# Designing an antibody Fv against a helix-turn-helix regulator

The target is a bacterial helix-turn-helix transcriptional regulator, possibly one domain of a longer protein. The site spans several helices and their connecting loops.

Target sequence: MDKEKLLKKFGEKVKLKRAELKLSQEELAFKCGFDRTYISLVERGLRNTSLSNLSILAEGLNTTISSLTEDL

Starting Fv: VH: QVQLQQSGAELVRPGTSVKISCKASGYIRRVPIIGWVKQRPGHGLEWIGDIDRNNGDTNYNEKFKGKATLTADTSSSTAYMQLSSLTSEDSAVYFCATEYRYGQYWGQGTTLTVSS VL: DIQMTQSSSSFSVSLGDRTTITCKASEDIGQDLAWFQQKPGNAPRLLISGAATLQTGVPSRFSGSGSGKDYTLSITSLQTEDVATYYCQQDYSIRFTFGGGTKLEIK

Predicted structure:
């Protein structure tokens, strides 16, 4: 899978999960201990999330790494 | 809270290299990105690049590719910026910065003077 | 890279006045715009993120607005402590860029 396409698919999934929880990017960033810019760039496929950061992001989205990475 | 402590001022000769450190302390588990900013008198702020200290990914301003090299040491919670082939144009104050929750945290700045 | 232009390099203003600082992006940045305040000898201080989101501890006399390419920072009642240089920054692209800065001075 092309890295850019993978990161964009992942970012879209993060965005959808956040929207389901009715969270702003700022609210998700607060939950995760990130800033809004990091969340924004991840959602647009411009940051490559480490496994550690992925775990934190899944917590903030009330889900699991498995669910968040499903069908990528 | 996060605190960023930078290494001290440097006075160096042209053509040499320098390595500036930025040590993070406090609640650093979730602070992934350390950014670097250059400020020369009369030239405002320039973003140099950033590093994700968890996976080592870097992004550079094109103007600083080949000039700046960003690294991080997770065991000491320290990010580094090396500036190579120094000229008088590199004389500036350099800041490291990071983002944590709703806040931004900046180092105190490191003054670099390149004197022929 | 996305260029950020602050058309005025400095303003002379009276205490208590309303003032605005403008910032123009070379392309649409989707409101991914931050405003910083910097006083001599200090690191920059984030005032506003996301074009309009006021940061904790920033006085309510500061506000931000704009969309697309055009953004504005407003100070509704200038105080002595607001004398500083103000920078915009886009954080839309991975390669962040700053505006050239606008210095506020007292008449």
């Amino acid at each position: 899978m092309d890295k850019e396409k993978l990161l964009k698919k992942f970012g879209e999934k993060v965005k959808l999960k956040r929207a389901e929880l009715k969270l702003s990017q700022e609210e998700l960033a607060f939950k995760c201990g990130f800033d809004r810019t990091y969340i924004s760039l991840v959602e647009r496929g411009l940051r490559n999330t480490s496994l550690s950061n992925l775990s934190i992001l899944a917590e903030g989205l009330n889900t699991t790494i498995s669910s968040l990475t499903e069908d990528l | 809270q996060v605190q960023l402590q930078q290494s001290g001022a440097e006075l160096v000769r042209p053509g040499t290299s320098v390595k500036i450190s930025c040590k993070a302390s406090g609640y650093i588990r979730r602070v992934p990105i350390i950014g670097w900013v250059k400020q020369r008198p009369g030239h405002g702020l320039e973003w140099i690049g950033d590093i994700d200290r968890n996976n080592g990914d870097t992004n550079y301003n094109e103007k600083f590719k080949g000039k700046a090299t960003l690294t991080a040491d997770t065991s000491s919670s320290t990010a580094y910026m090396q500036l190579s082939s120094l000229t008088s144009e590199d004389s500036a104050v350099y800041f490291c910065a990071t983002e944590y929750r709703y806040g931004q945290y900046w180092g105190q700045g490191t003054t670099l003077t390149v004197s022929s | 890279d996305i260029q950020m232009t602050q058309s005025s390099s400095s303003f002379s203003v009276s205490l208590g006045d309303r003032t605005t600082i403008t910032c123009k992006a070379s392309e649409d940045i989707g409101q991914d715009l931050a405003w910083f305040q910097q006083k001599p000898g200090n690191a920059p201080r984030l005032l506003i993120s996301g074009a309009a989101t006021l940061q904790t501890g920033v006085p309510s006399r500061f506000s931000g607005s704009g969309s697309g390419k055009d953004y504005t920072l407003s100070i509704t009642s200038l105080q002595t402590e607001d004398v500083a240089t103000y920078y915009c920054q886009q954080d839309y692209s991975i390669r962040f860029t700053f505006g050239g800065g606008t210095k506020l001075e007292i008449k």

All structures and outcomes here are computed predictions, untested at the bench. Binder residues carry HC (heavy chain) or LC (light chain), unprefixed residues belong to the target, and numbering is sequential along each chain. Each candidate is compared with the working design, the best so far.

## The heavy-chain loops and their light-chain neighbours

Candidate 1 is HC P32I/D57L. The starting Fv has no reliable placement on the target, so neither old residue has assignable contacts. The result is a predicted loss. The placement remains uncertain and offers no explanation.

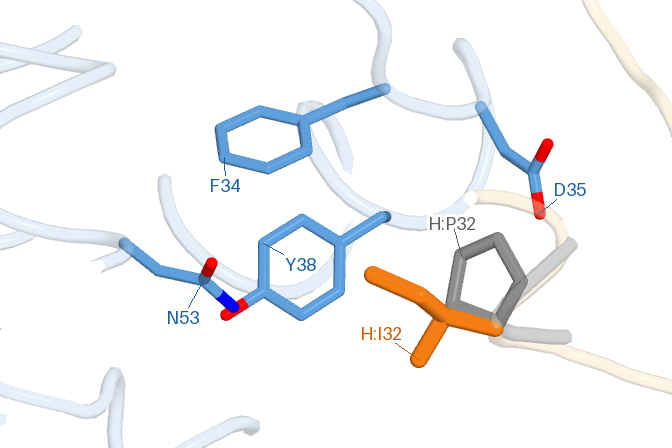
HC P32I near target Phe34, Asp35, Tyr38 and Asn53, with the old binder laid onto the new pose (old side chain gray, new orange, target blue). The close-ups each come from a single predicted structure, whose polar contacts are dashed; the text counts only contacts that most of the models share.

Candidate 2, HC N54H/LC G50V, alters the second loop of each chain, again with no prior contacts to go on. It is expected to be a stronger binder and becomes the working design. The Fv now has a defined pose, with HC His54 hydrogen bonding to Asn53 and LC Val50 resting against Arg36. Either the polar contact or valine's added surface could help settle it.

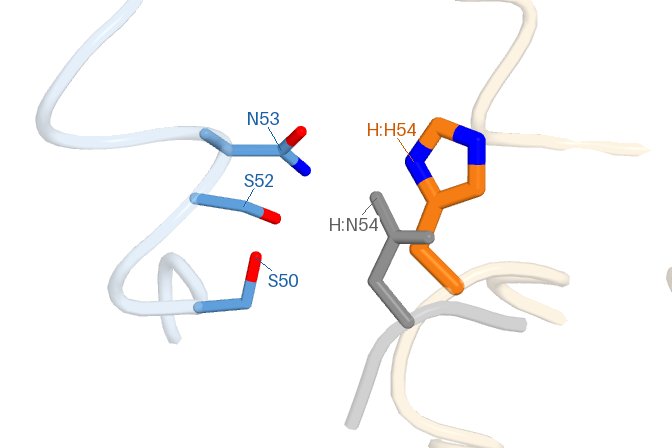
HC N54H beside target Ser50, Ser52 and Asn53.

In candidate 3, HC D52E/LC I94E, the outgoing HC Asp52 grazes Tyr38 and Asn53, while LC Ile94 lies against Arg47. This is a predicted loss, and the pose becomes uncertain. Although glutamate could pair with arginine, this spot may prefer nonpolar contact with Arg47's carbon chain.

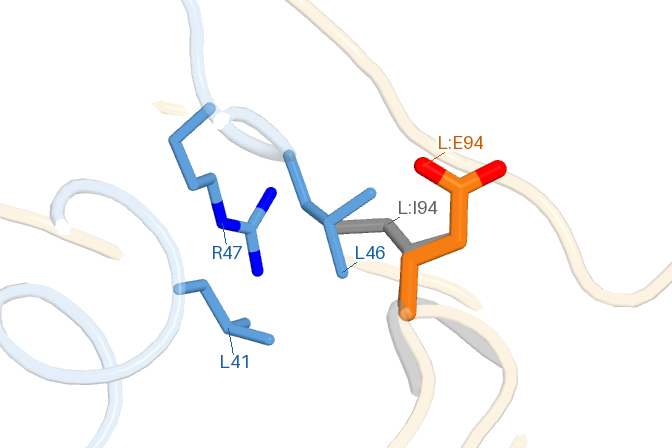
LC I94E laid onto the earlier pose, with target Leu41, Leu46 and Arg47.

Candidate 4 is HC R30N/I33D. HC Arg30 hydrogen bonds to the Cys32 backbone and contacts Gly33 and Ile56, and HC Ile33 sits against Tyr38 and Arg47. A large predicted loss follows, with no dependable pose. Burying a carboxylate where isoleucine meets an aromatic ring is a plausible cause, though the swaps are not separated.

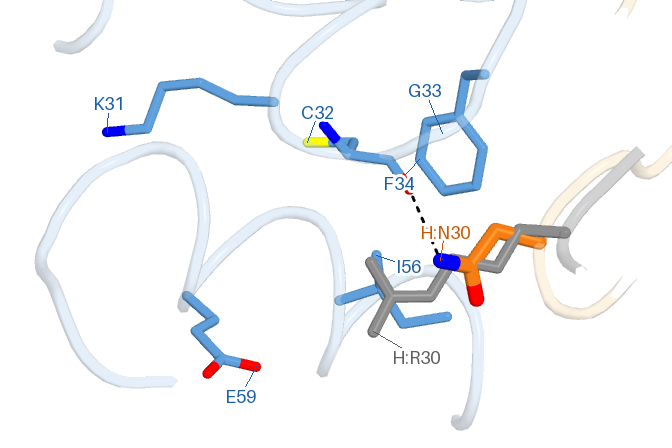
HC R30N near target Cys32, Gly33 and Ile56.

## Around target Phe30 and Thr37

Candidate 5, HC D57N/Y102H, replaces HC Asp57, which brushes Asn48, and HC Tyr102, which leans on Glu26 and Phe30. It is expected to be a weaker binder and cannot be placed reliably. The old contacts do not reveal which swap is responsible.

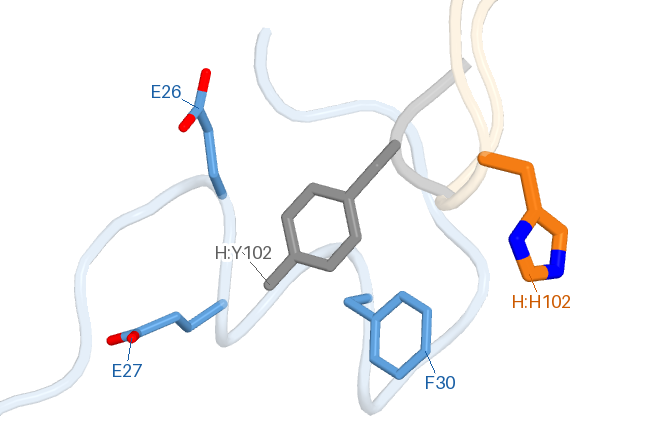
HC Y102H laid onto the earlier pose, with target Glu26, Glu27 and Phe30.

Candidate 6 is LC T53K/F96Y. LC Thr53 only just reaches Glu26, whereas LC Phe96 packs against Thr37 and Leu41. The pair brings a predicted loss and an unresolved pose. Tyrosine's extra hydroxyl may be hard to accommodate on this largely nonpolar patch.

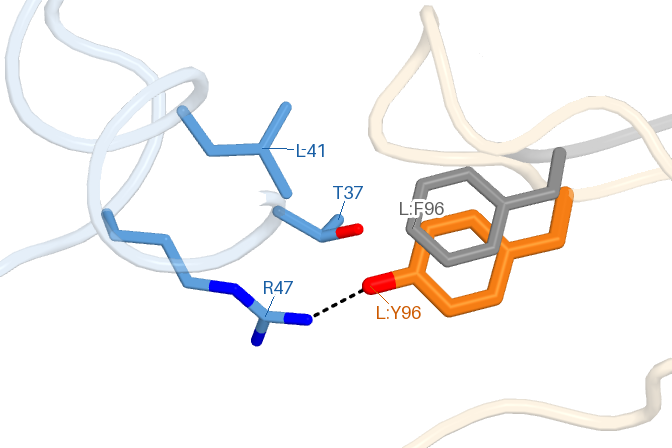
LC F96Y with target Thr37, Leu41 and Arg47.

Candidate 7, HC R30F/LC D91R, changes the arginine that bonds to Cys32 and an aspartate that forms a salt bridge with Arg36 and a hydrogen bond with Thr37. Predicted binding is about the same, so the working design stays. HC Phe30 finds no steady partner, LC Arg91 rests on Thr37, and HC Tyr102 leaves Glu26. The lost polar bonds apparently add little net benefit, perhaps because water can replace them.

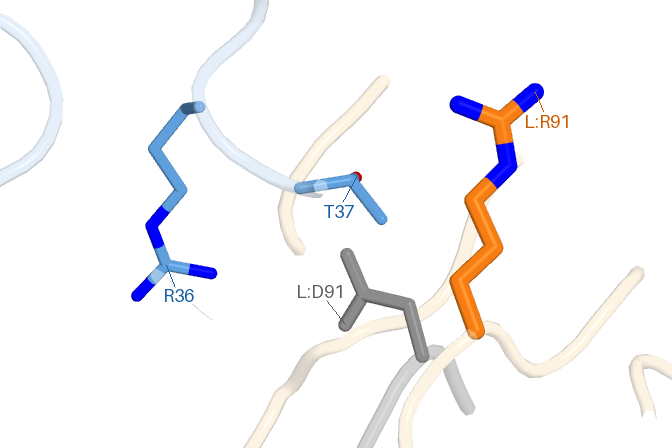
LC D91R beside target Arg36 and Thr37.

Candidate 8, HC R30H/LC T53N, revisits the arginine at Cys32, Gly33 and Ile56 and the threonine skimming Glu26. No real change is predicted, and neither swap is kept. HC His30 retains only Ile56, while LC Asn53 hydrogen bonds to Glu26. The effects may cancel, or both may be small.

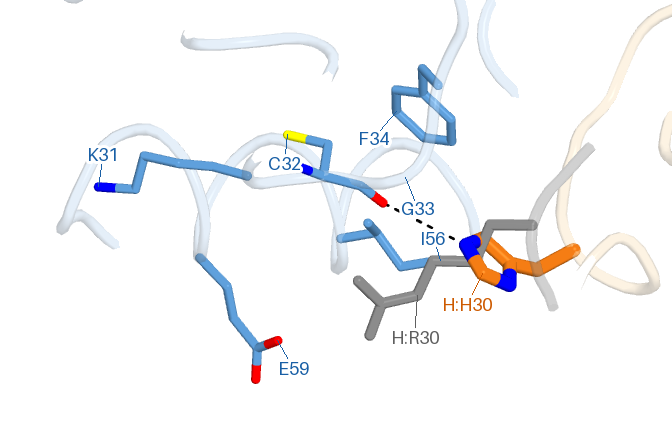
HC R30H near target Cys32, Gly33 and Ile56.

Candidate 9 is HC V31P/LC F96G. HC Val31 makes marginal contact with Gly33, and LC Phe96 covers Thr37 and Leu41. A weaker binder is expected, and no clear pose emerges. Glycine removes the ring's packing surface and proline restricts the loop backbone, so either could be at fault.

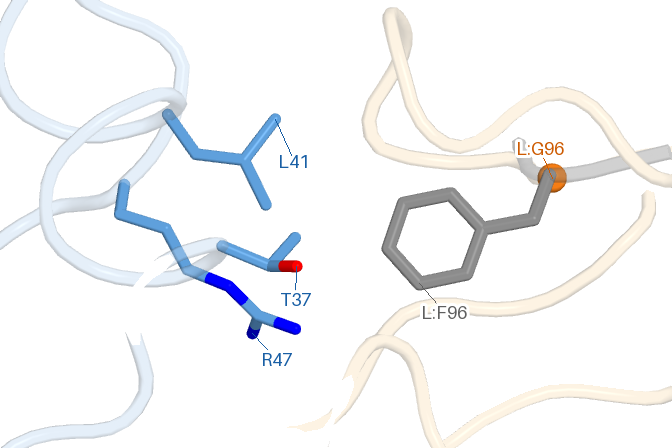
LC F96G with target Thr37, Leu41 and Arg47.

Candidate 10, HC R30T/Y102D, exchanges the arginine at Cys32 and the tyrosine on Glu26 and Phe30. The prediction is essentially level, leaving the working design in place. Neither new residue holds a steady contact, but HC Arg101 now meets Gly33 and forms a backbone-to-backbone hydrogen bond with Phe34, which may compensate. Losing the tyrosine is therefore unlikely to explain candidate 5 by itself.

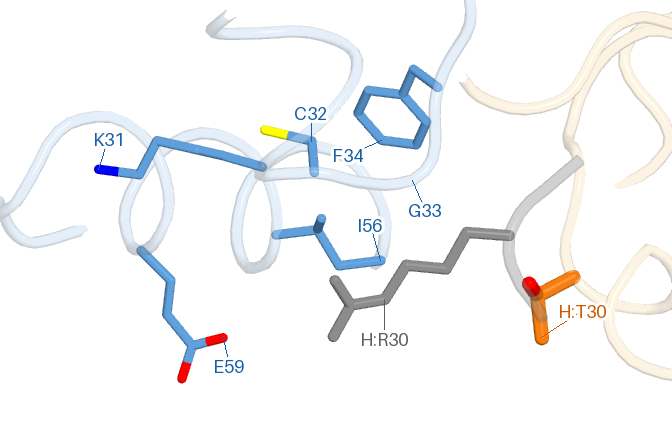
HC R30T near target Cys32, Gly33, Phe34 and Ile56.

## Around target Tyr38 and Leu41

Candidate 11 is HC P32T/LC D91R. HC Pro32 lies against Phe34 and Tyr38, and LC Asp91 bonds to Arg36 and Thr37. The outcome is a large predicted gain, and both swaps enter the working design. HC Thr32 keeps the Tyr38 contact and adds a hydrogen bond to Asn53, while LC Arg91 merely skims Thr37, Leu41 and Arg44. Elsewhere, HC Arg101 picks up Gly33 and HC Tyr102 loses Glu26. Threonine's combination of packing and hydrogen bonding is an appealing explanation, since LC D91R also appears in the neutral candidate 7. Its partner swap differs there, however, so the credit remains uncertain.

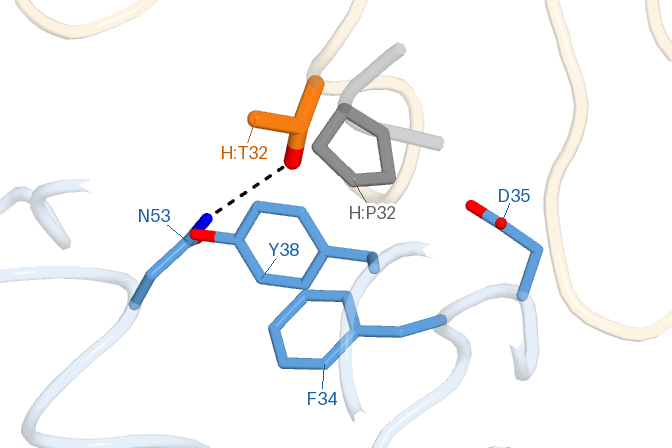
HC P32T with target Phe34, Asp35, Tyr38 and Asn53.

Candidate 12, HC R30Q/LC I94M, starts from an HC Arg30 that now touches only Gly33 and an LC Ile94 against Leu46 and Arg47. Expected binding hardly moves, and the swaps are not carried forward. HC Gln30 bonds to the Cys32 backbone and contacts Gly33, Phe34 and Ile56, while LC Met94 adds Leu41. HC Arg29 also reaches Ile56, and HC Arg101 gains a backbone bond with Gly33. The extra contacts bring no evident benefit, for reasons they do not reveal.

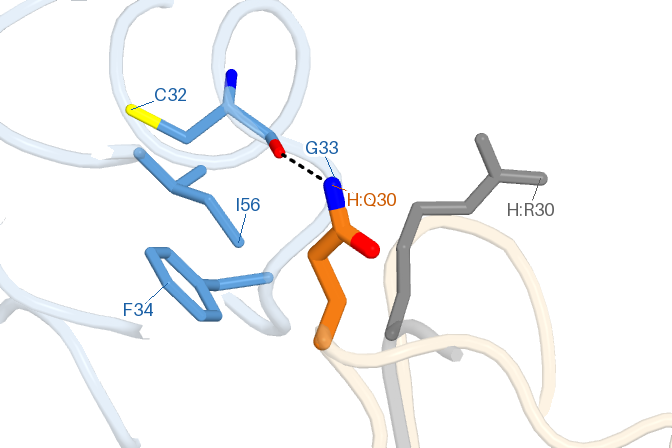
HC R30Q near target Cys32, Gly33, Phe34 and Ile56.

Candidate 13, HC I33T/LC F96Q, changes the isoleucine on Tyr38 and Arg47 and the phenylalanine on Thr37 and Leu41. It is expected to be a much weaker binder, and its placement is unreliable. Both swaps make hydrophobic contacts more polar, probably weakening the packing, in keeping with the earlier losses involving these positions.

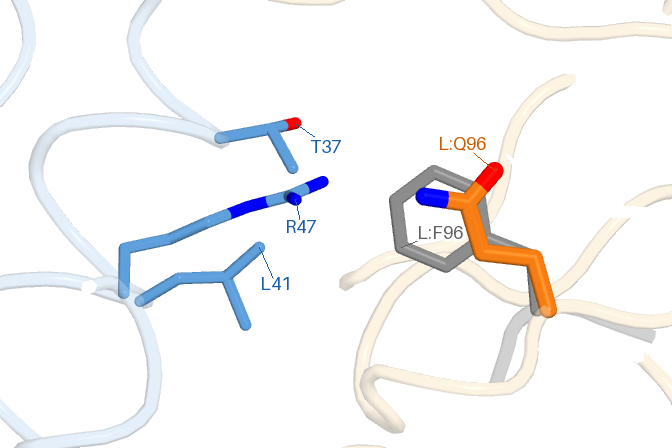
LC F96Q with target Thr37, Leu41 and Arg47.

## CDR-H3 and the target stretch from Glu26 to Asp35

Candidate 14 is HC E99R/Y102R. HC Glu99 sits against the similarly charged Asp35, and HC Tyr102 contacts Phe30. A large predicted gain makes this the working design. HC Arg99 forms a salt bridge with Asp35, while HC Arg102 forms one with Glu26 and still packs against Phe30. Replacing repulsion with attraction and adding another charge pair likely outweighs the closeness of HC Arg99 to the positive Arg47. Each swap's share is unknown.

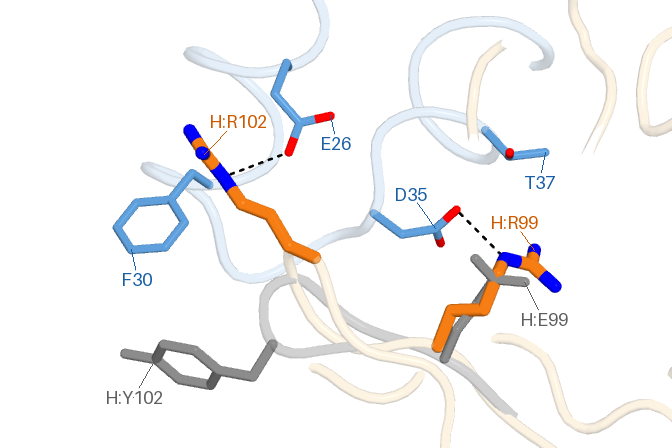
HC E99R/Y102R with target Glu26, Phe30, Asp35 and Thr37.

Candidate 15 is HC R30S/R101W. HC Arg30 again engages Cys32, Gly33 and Ile56. HC Arg101 lies along Phe30 and Gly33, hydrogen bonds to the Phe30 backbone, and pairs its own backbone with that of Phe34. The predicted loss is large, with no trustworthy pose. Since several other HC Arg30 replacements are tolerated, suspicion falls on the rigid, bulky tryptophan, though it is not tested alone.

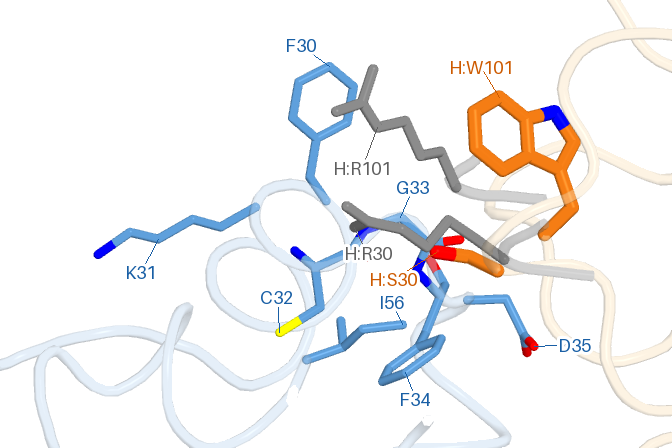
HC R30S/R101W laid onto the earlier pose, with target Phe30, Cys32, Gly33, Phe34 and Ile56.

Candidate 16, HC H54R/R101K, replaces that same arginine on Phe30 along with a histidine that now only brushes Ser50, Ser52 and Asn53. It is expected to be a weaker binder. HC Arg54 hydrogen bonds to Ser52 and Asn53. HC Lys101 keeps the packing and the Phe34 bond but lacks the bond to the Phe30 backbone. That bond may depend on arginine's guanidinium group, although a cost from HC Arg54 cannot be excluded.

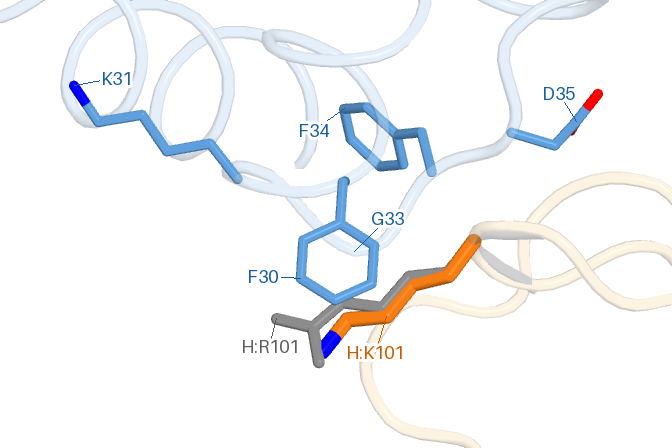
HC R101K near target Phe30, Gly33 and Phe34.

## The whole interface

The best design is candidate 14, carrying HC P32T/N54H/E99R/Y102R and LC G50V/D91R. It has a confidently modelled interface and is expected to be a much stronger binder than the starting Fv.

Final Fv: VH: QVQLQQSGAELVRPGTSVKISCKASGYIRRVTIIGWVKQRPGHGLEWIGDIDRHNGDTNYNEKFKGKATLTADTSSSTAYMQLSSLTSEDSAVYFCATRYRRGQYWGQGTTLTVSS VL: DIQMTQSSSSFSVSLGDRTTITCKASEDIGQDLAWFQQKPGNAPRLLISVAATLQTGVPSRFSGSGSGKDYTLSITSLQTEDVATYYCQQRYSIRFTFGGGTKLEIK

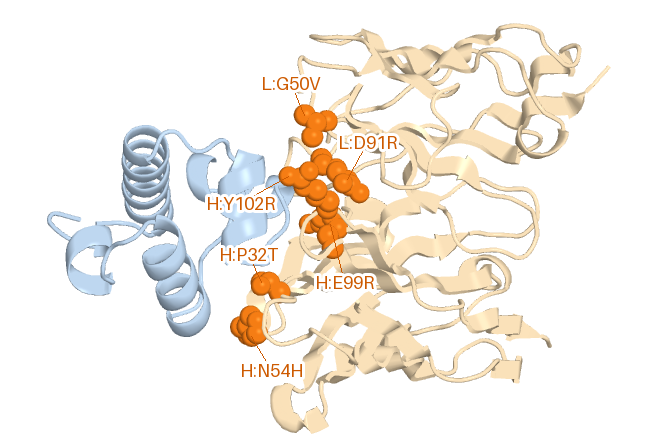
The final complex, with the target pale blue, the binder pale orange and side chains that differ from the start as orange spheres.

The predictions favor a binder that matches the target's charges locally. HC Arg99 and HC Arg102 meet the acidic Asp35 and Glu26. On the basic side, HC Asp50 pairs with Arg47 and LC Asp32 with Arg36 and Arg44, though neither aspartate is varied here.

They also favor hydrophobic side chains on the target's ring and carbon-chain surfaces: HC Ile33 on Tyr38 and Arg47, LC Phe96 on Thr37 and Leu41, LC Val50 on Arg36, and isoleucine or methionine at LC 94 on Leu46 and Arg47. For hydrogen bonding, they favor a small polar threonine at HC 32 facing Asn53 and arginine at HC 101 facing the Phe30 backbone. HC 30 accepts varied chemistry.

Because every swap comes paired with another, the cautions are inferences: avoid polar residues at HC 33, an acid at LC 94, and replacing LC Phe96 or HC Arg101. Additional contacts alone do not ensure a predicted gain.